# Reshaping a nanobody against CopR

Our starting design was a nanobody that sat with all three CDR loops against CopR, a transcriptional activator protein from Burkholderiales. Every structure and outcome here was computed by a predictive model, and none was measured.

The target: MHILLAEDDPALAESTARALRSQGWVVDHTPRGEPVPTSVKTDPYDLLILDIGLIGIDGFETLRRVREQGSTLPVLMLTARDAIEDRVHGLEMGADDYLVKRSRWPS

The starting nanobody: EVQLVESGGGLVQPGGSLRLSCAASGGIPIIVGMGWFRQAPGKEREFVAAIRTILDETAYADSVKGRFTISADNSKNTAYLQMNSLKPEDTAVYYCAKFFGYEPGDWGQGTLVTVSS

Here is the predicted structure of the unmutated complex.
């Protein structure tokens, strides 16, 4: 599986890529959203993992551009908070799943 | 859209072991967040365990810590609950759930675990 990871936090990007690569998957990383639509168009990715809080164009705008070019690539949004508005917005923009970065498992 | 199928329930004696499986289909091609809840007759559904493979995190209810282990195999898109040292109070219908953020969203059909001598 070939994954594009768009995440601007270097520590989180490294730990996330390491976890994914340990599964035998190829992970390409970018700290910015601007190159993502082009990368998705030129490379055969299986999954885009996309941080909402990217510097520059954010994850929502990045997703909009990816979908605007006709891509149906599966997209997992990452966020620092679990706001119902952000989840609904991401899914309406064409995200397939949504993951909050910090654990708050039910007890 | 996402479908969850549990298996592995059954009848077991106290002190025994069972392994539950939850196979996911549809949605994205990796396990993002999954877990188990359980519901005994006449009781509310309660959290048992959860895993997030991308963030490499697990969580357990206090009542099962040290006895139950949650894991995932992304090549099979399947999560597992290994249940050891089972007690009669573990008797319940166990439900797999797909987490969306911190909230369980999609649910499996449930699998019955009965711990009885």
């Amino acid at each position: 599986m070939h994954i594009l990871l768009a995440e601007d936090d270097p520590a989180l990007a490294e730990s996330t890529a390491r976890a994914l690569r340990s599964q035998g998957w190829v992970v390409d990383h970018t700290p910015r959203g601007e190159p993502v639509p082009t990368s998705v168009k030129t490379d055969p990715y299986d999954l885009l993992i996309l941080d909402i809080g990217l510097i520059g164009i954010d994850g929502f705008e990045t997703l909009r551009r990816v979908r605007e070019q006709g891509s149906t690539l599966p997209v997992l949004m990452l966020t620092a908070r679990d706001a119902i508005e952000d989840r609904v917005h991401g899914l309406e923009m064409g995200a397939d799943d949504y993951l909050v970065k910090r654990s708050r498992w039910p007890s | 859209e996402v479908q969850l199928v549990e298996s592995g329930g059954g009848l077991v004696q106290p002190g025994g072991s069972l392994r539950l499986s939850c196979a996911a289909s549809g949605g994205i091609p990796i396990i993002v967040g999954m877990g188990w809840f359980r519901q005994a007759p006449g009781k509310e559904r309660e959290f048992v365990a959860a895993i997030r493979t991308i963030l490499d995190e697990t969580a357990y209810a206090d009542s099962v810590k040290g006895r139950f282990t949650i894991s995932a195999d992304n090549s099979k898109n399947t999560a597992y609950l290994q249940m050891n040292s089972l007690k009669p109070e573990d008797t319940a219908v166990y439900y797999c759930a797909k987490f969306f953020g911190y909230e369980p969203g999609d649910w499996g059909q449930g699998t019955l675990v009965t711990v009885s001598s």

Numbering runs sequentially along each chain, without an antibody scheme. CDR1 covered a hydrophobic patch around the target's Met1, Leu47 and Leu76. CDR2 lay against target Leu99 and Trp105, while CDR3 reached target Arg87, Asp97 and Arg104. Each step made swaps in the best nanobody so far, the parent sequence, and was compared with it.

## 1. V32D, A50K, F99M

Binder Val32 touched target Leu76 and Leu99, while binder Ala50 and Phe99 met target Trp105. Computed binding went down sharply. No reliable pose emerged, perhaps because charges had entered hydrophobic contacts.

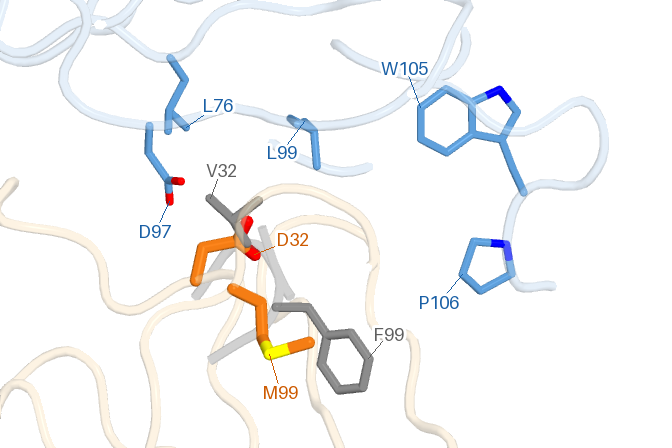
V32D and F99M near target Leu99 and Trp105, with old side chains gray, new ones orange and target residues blue. The close-ups each come from a single predicted structure, whose polar contacts are dashed; the text follows the consensus of the predictions, so the two can differ.

## 2. I51L, L55F, Y102D

Binder Ile51 grazed target Trp105, Leu55 met target Leu99 and Lys101, and Tyr102 touched target Asp82, Val100, Ser103 and Arg104. The variant was predicted to bind more tightly and became the parent sequence. Binder Leu51 and Phe55 kept the same partners, while Asp102 hydrogen-bonded to the backbone of target Arg104. That bond may have helped, though no swap was isolated.

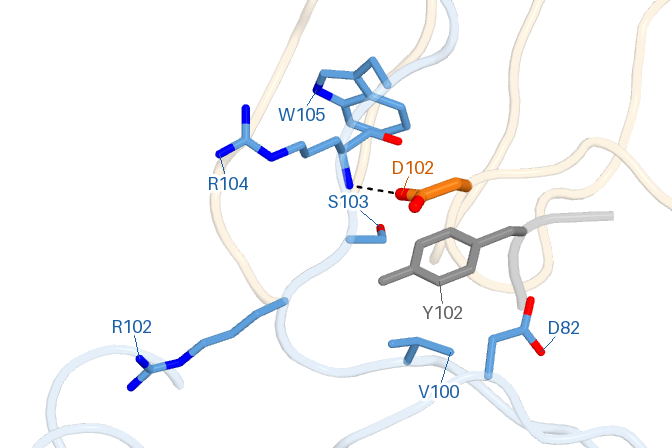
Y102D beside target Asp82, Ser103 and Arg104.

## 3. R52Q, E57Q, F100L

Binder Arg52 hydrogen-bonded to target Val100, Lys101 and Ser103, Glu57 brushed target Trp105, and Phe100 leaned on target Arg87. Computed binding went up, and all three swaps were carried forward.

Binder Gln52 now rested on target Leu99 and Trp105, while Gln57 bonded to the target backbone at Lys101 and Ser103. Binder Leu100 nestled among target Arg87, Leu91, Asp97 and Tyr98. Either the rearranged bonds or the broader packing could explain the gain.

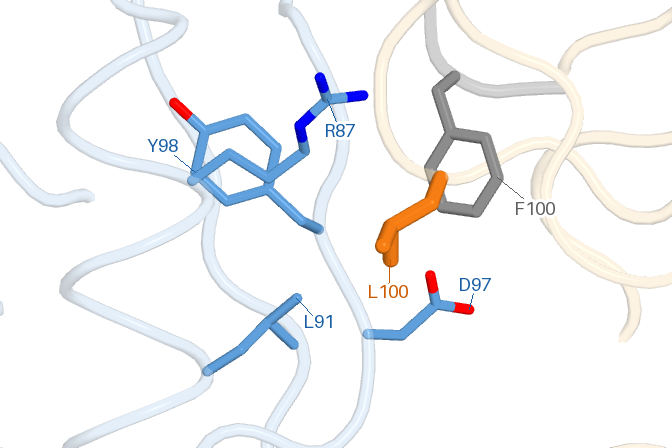
F100L among target Arg87, Leu91, Asp97 and Tyr98.

## 4. I30W, F99W, L100H

Binder Ile30 touched target Met1, Trp25 and Leu47, Phe99 met target Trp105, and Leu100 filled its niche by target Leu91. The predicted effect was strongly negative. Binder Trp99 still met target Trp105, but Trp30 found no stable partner, and His100 traded its packing for a hydrogen bond to target Asp97. Lost hydrophobic contact was a likely cause.

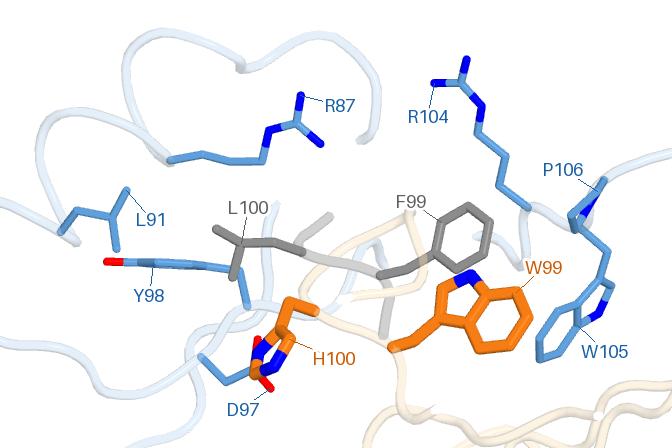
L100H and F99W near target Arg87, Asp97 and Trp105.

## 5. I28L

Binder Ile28 lay against target Leu47, Pro74, Leu76, Asp96 and Asp97. Computed binding was essentially unchanged, and the parent sequence stayed. Leucine reached the same residues, as its similar size and chemistry would suggest.

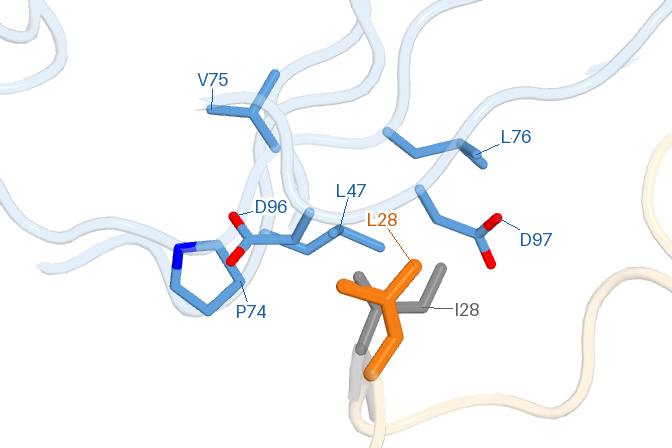
I28L beside target Leu47, Pro74 and Leu76.

## 6. T53W

Binder Thr53 had no lasting contact with the target. The swap was expected to enhance affinity and joined the parent sequence. Tryptophan reached target Ala19, Leu20 and Gln23 on a helix, plus nearby Trp25. Its broad ring probably covered surface that threonine was too small to reach.

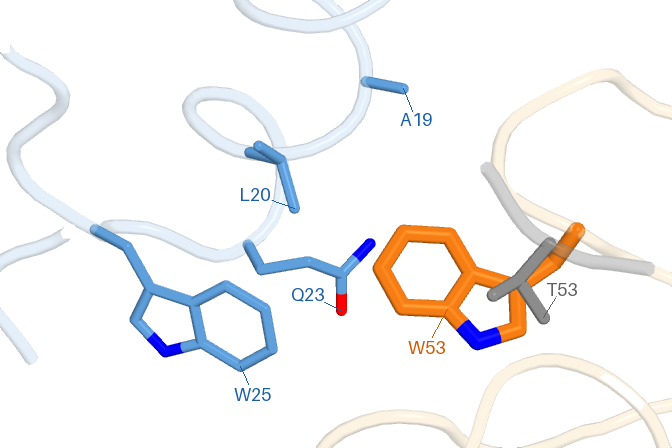
T53W with target Ala19, Leu20, Gln23 and Trp25.

## 7. L51I, F55L, Q57E

Binder Leu51 skimmed target Trp105, and Phe55 by now touched target Leu12, Leu78, Leu99, Val100 and Lys101. Binder Gln57 bonded to target Lys101 and Ser103. These reversions were predicted to bind more weakly. Binder Leu55 kept only target Lys101, and Glu57 lost the bond to that residue's backbone. Either loss may have mattered.

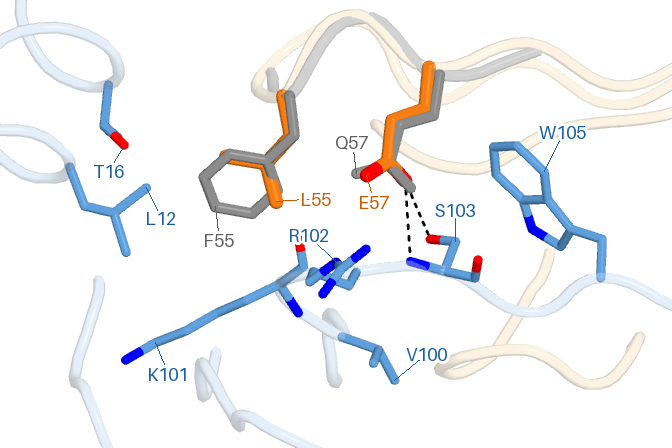
F55L and Q57E near target Leu12, Lys101 and Ser103.

## 8. Q57Y

Binder Gln57 held the target loop from Lys101 to Ser103 through hydrogen bonds. With tyrosine, computed binding went down. The ring settled on target Trp105 and made none of those bonds, apparently a poor exchange.

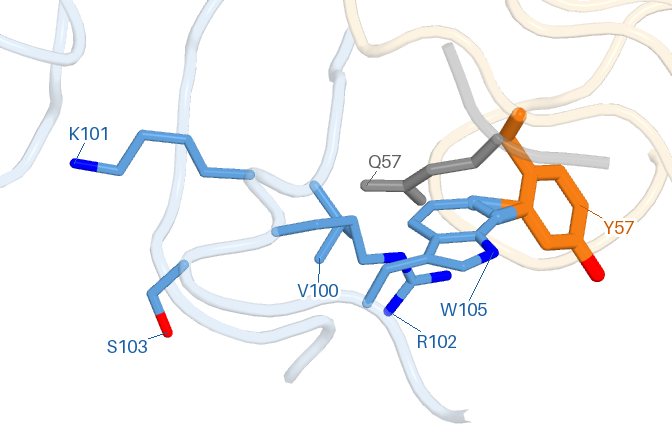
Q57Y beside target Lys101, Ser103 and Trp105.

## 9. I28E, F99H, G101D

Binder Ile28 touched target Leu47, Leu76 and Asp97, Phe99 met target Trp105, and Gly101 paired backbones with target Tyr98. The swaps were expected to reduce affinity greatly. The nanobody could not be placed with confidence, possibly because the new carboxylates were repelled around target Asp97.

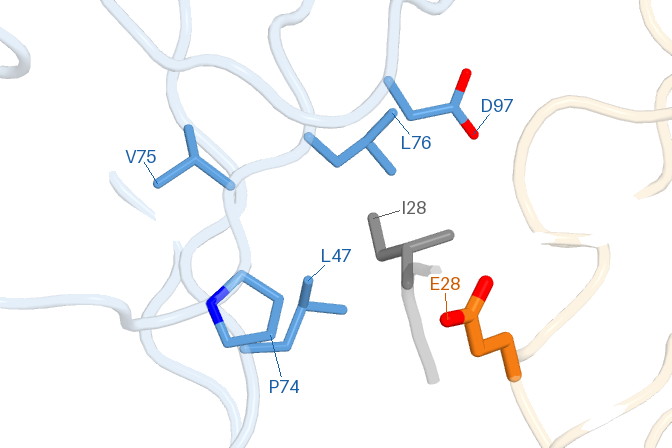
I28E laid onto the parent sequence's pose, near target Leu47, Leu76 and Asp97.

## 10. I30V, I54Y, Q57Y

Binder Ile30 sat by target Met1, Ile54 touched target Leu20 and Leu99, and Gln57 bonded to target Lys101 and Ser103. Computed binding fell steeply. Binder Val30 lost steady contact, Tyr54 met target Thr16, Ile49 and Leu99, and Tyr57 no longer bonded to target Ser103. The cost may have been spread over both CDRs.

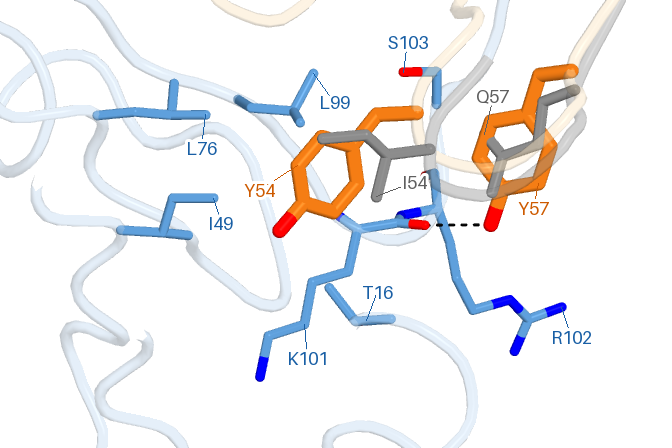
I54Y and Q57Y among target Thr16, Ile49, Leu99 and Lys101.

## 11. L51I, W53T, F55L

Binder Leu51 hardly reached target Trp105, Trp53 covered the helix at target Leu20, and Phe55 spanned target Leu12, Leu78 and Leu99. The predicted effect was negative. Binder Thr53 made no stable contact, and Leu55 reached only target Leu99 and Lys101, suggesting that the smaller side chains covered too little.

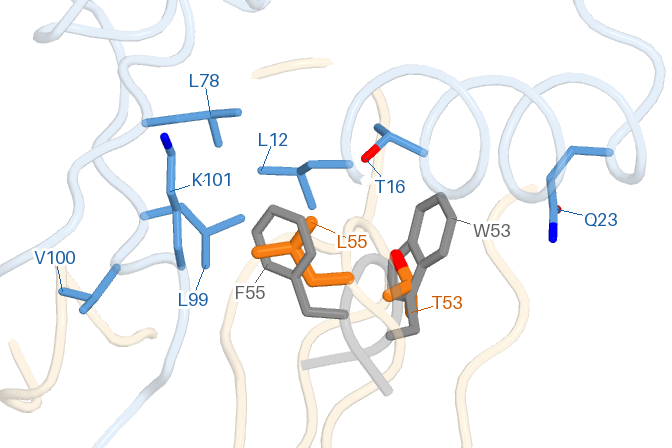
F55L and W53T near target Leu12, Gln23 and Leu99.

## 12. Q57E

Binder Gln57 bonded to the target backbone at Lys101 and Ser103. The glutamate variant was predicted to bind more weakly. It kept the bonds to target Ser103 but lost the one to Lys101. Glutamine's amide can donate a hydrogen bond where a carboxylate cannot, which probably explains the difference.

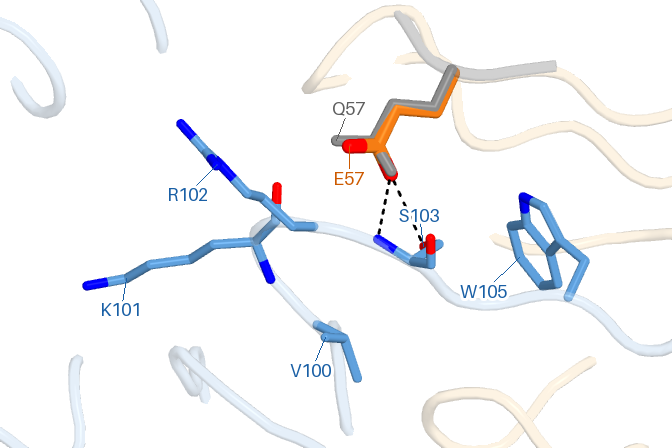
Q57E beside target Lys101, Arg102 and Ser103.

## 13. V32Q, F55H, G101N

Binder Val32 and Phe55 both touched target Leu99, and Gly101 bonded to the backbone of target Tyr98. The predicted effect was large and negative. With no trustworthy pose, we could only suspect that polar groups suited this leucine-rich surface poorly, or that the backbone pairing needed glycine.

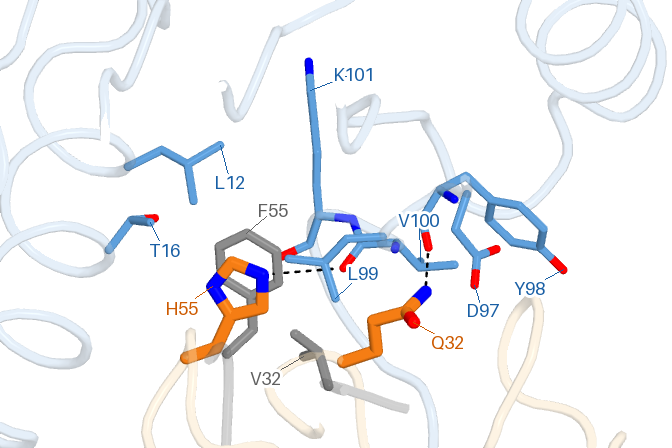
F55H and V32Q near target Leu12, Tyr98 and Leu99.

## 14. W53S

Binder Trp53 lay across target Ala19, Leu20, Gln23 and Trp25. Serine was expected to reduce affinity. It merely brushed target Gln23, supporting the idea that this position needed a large side chain to reach the helix.

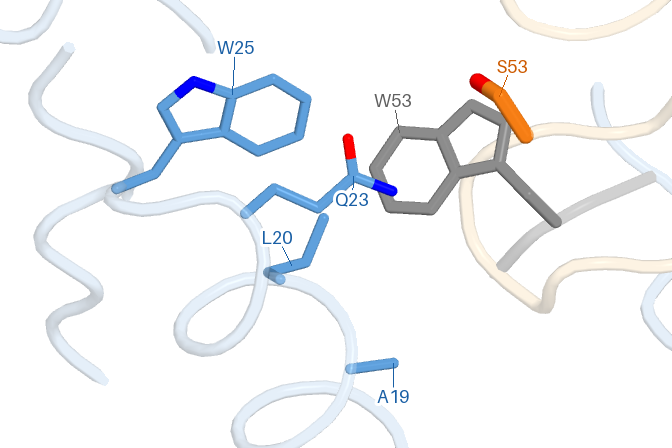
W53S with target Ala19, Leu20, Gln23 and Trp25.

## 15. I28L

In the current parent sequence, binder Ile28 touched target Leu47, Leu76 and Asp97. The predicted effect was about neutral, and isoleucine stayed. Leucine now touched only target Asp96 and Asp97, and the contacts did not explain why that shift cost so little.

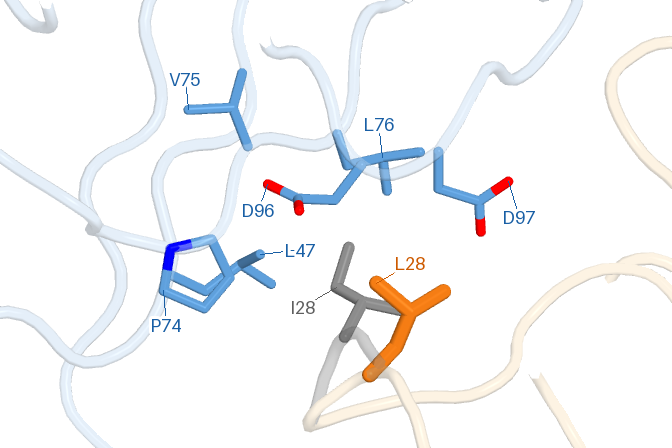
I28L near target Leu47, Leu76, Asp96 and Asp97.

## 16. D102Y

Binder Asp102 hydrogen-bonded to target Ser103 and Arg104 and, through its backbone, to the like-charged target Asp82. Computed binding went far down, and no dependable pose remained. Losing the carboxylate's bonds was a plausible cause. The starting design had accommodated tyrosine, so the effect probably depended on the surrounding swaps.

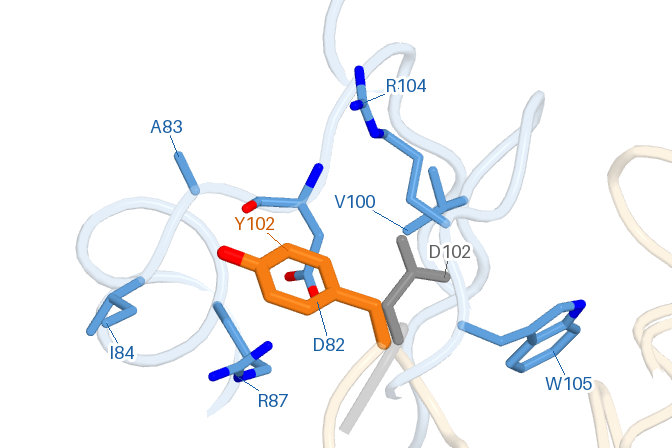
D102Y laid onto the parent sequence's pose, near target Asp82, Arg87 and Arg104.

## 17. P29H, F55Q, P104Y

Binder Pro29 touched target Met1, Leu47 and Pro74, Phe55 sat among the target's leucines, and binder Pro104 had no steady partner. The variant was predicted to bind much more weakly. Binder His29 lost contact, Gln55 touched target Leu12 and bonded to target Arg102 and Ser103, and binder Tyr104 met target Pro106. The new contacts apparently could not replace the lost hydrophobic packing.

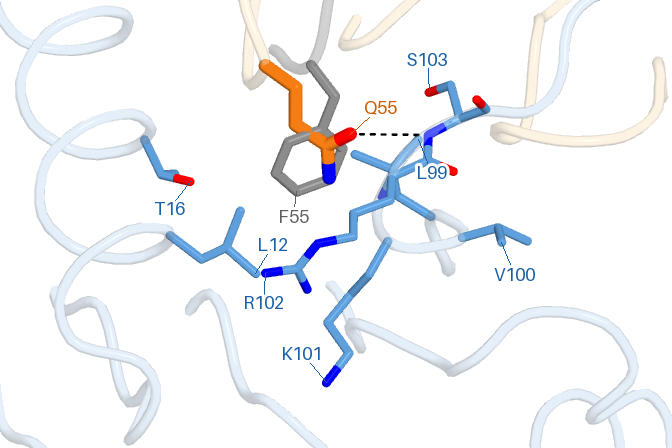
F55Q among target Leu12, Leu99, Arg102 and Ser103.

## 18. I54V, F55L, Q57E

Binder Ile54 bridged target Leu20 and Leu99, Phe55 reached target Leu12 and Leu78, and Gln57 bonded to target Lys101. Computed binding dropped heavily. Binder Val54 lost target Leu20, Leu55 kept only target Leu99 and Lys101, and Glu57 lost that bond. Step 7 shared the latter two swaps and cost less, hinting that shortening binder position 54 added to the damage.

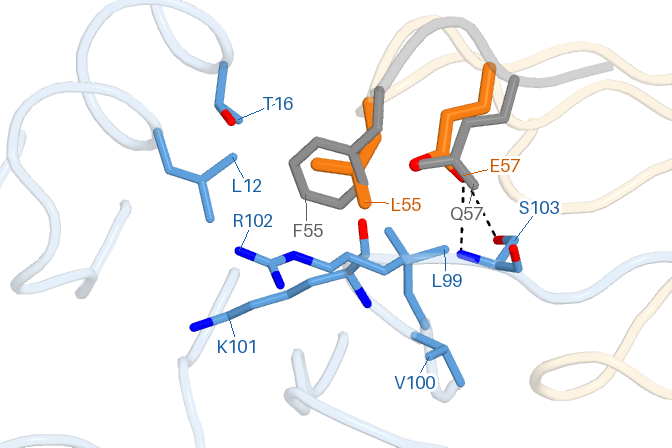
F55L and Q57E beside target Leu12, Leu99 and Lys101.

## 19. I54S

Binder Ile54 rested between target Leu20 and Leu99. This single swap was expected to reduce affinity severely. Serine only grazed target Ala19, and binder Pro29, Ile30 and Phe47 also lost contacts, so isoleucine probably helped seat the wider interface.

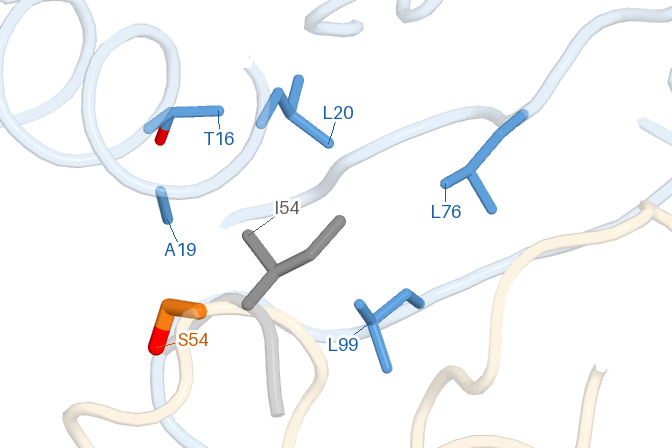
I54S near target Ala19, Leu20 and Leu99.

## What CopR wants from a binder

The best design came from step 6 and carried I51L, R52Q, T53W, L55F, E57Q, F100L and Y102D. It was predicted to bind far more tightly than the start, with moderate confidence in its interface.

Its sequence: EVQLVESGGGLVQPGGSLRLSCAASGGIPIIVGMGWFRQAPGKEREFVAALQWIFDQTAYADSVKGRFTISADNSKNTAYLQMNSLKPEDTAVYYCAKFLGDEPGDWGQGTLVTVSS

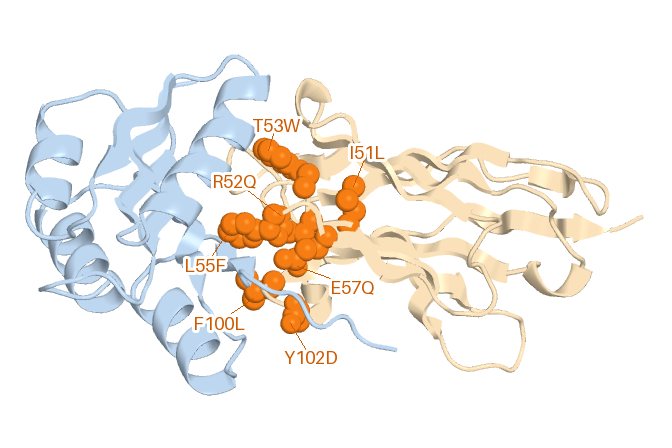
The whole final complex, with the target pale blue, the binder pale orange and side chains that differ from the start as orange spheres.

The predictions favored a hydrophobic stretch in the binder's CDR2: tryptophan at 53 against the target helix, isoleucine at 54 between target Leu20 and Leu99, and probably phenylalanine at 55, which was never swapped alone. Along the target loop from Lys101 to Arg104, they favored specific hydrogen bonding, with glutamine at binder position 57 and aspartate at 102.

On the evidence of combined swaps, they also favored keeping binder Pro29, Ile30, Val32, Phe99 and Leu100 for nonpolar packing, and Gly101 for backbone pairing. Binder position 28 accepted isoleucine or leucine. The predictions argued against small polar residues at 53 or 54, glutamate or tyrosine at 57, tyrosine at 102 and, less certainly, charged or polar groups on the target's hydrophobic patches.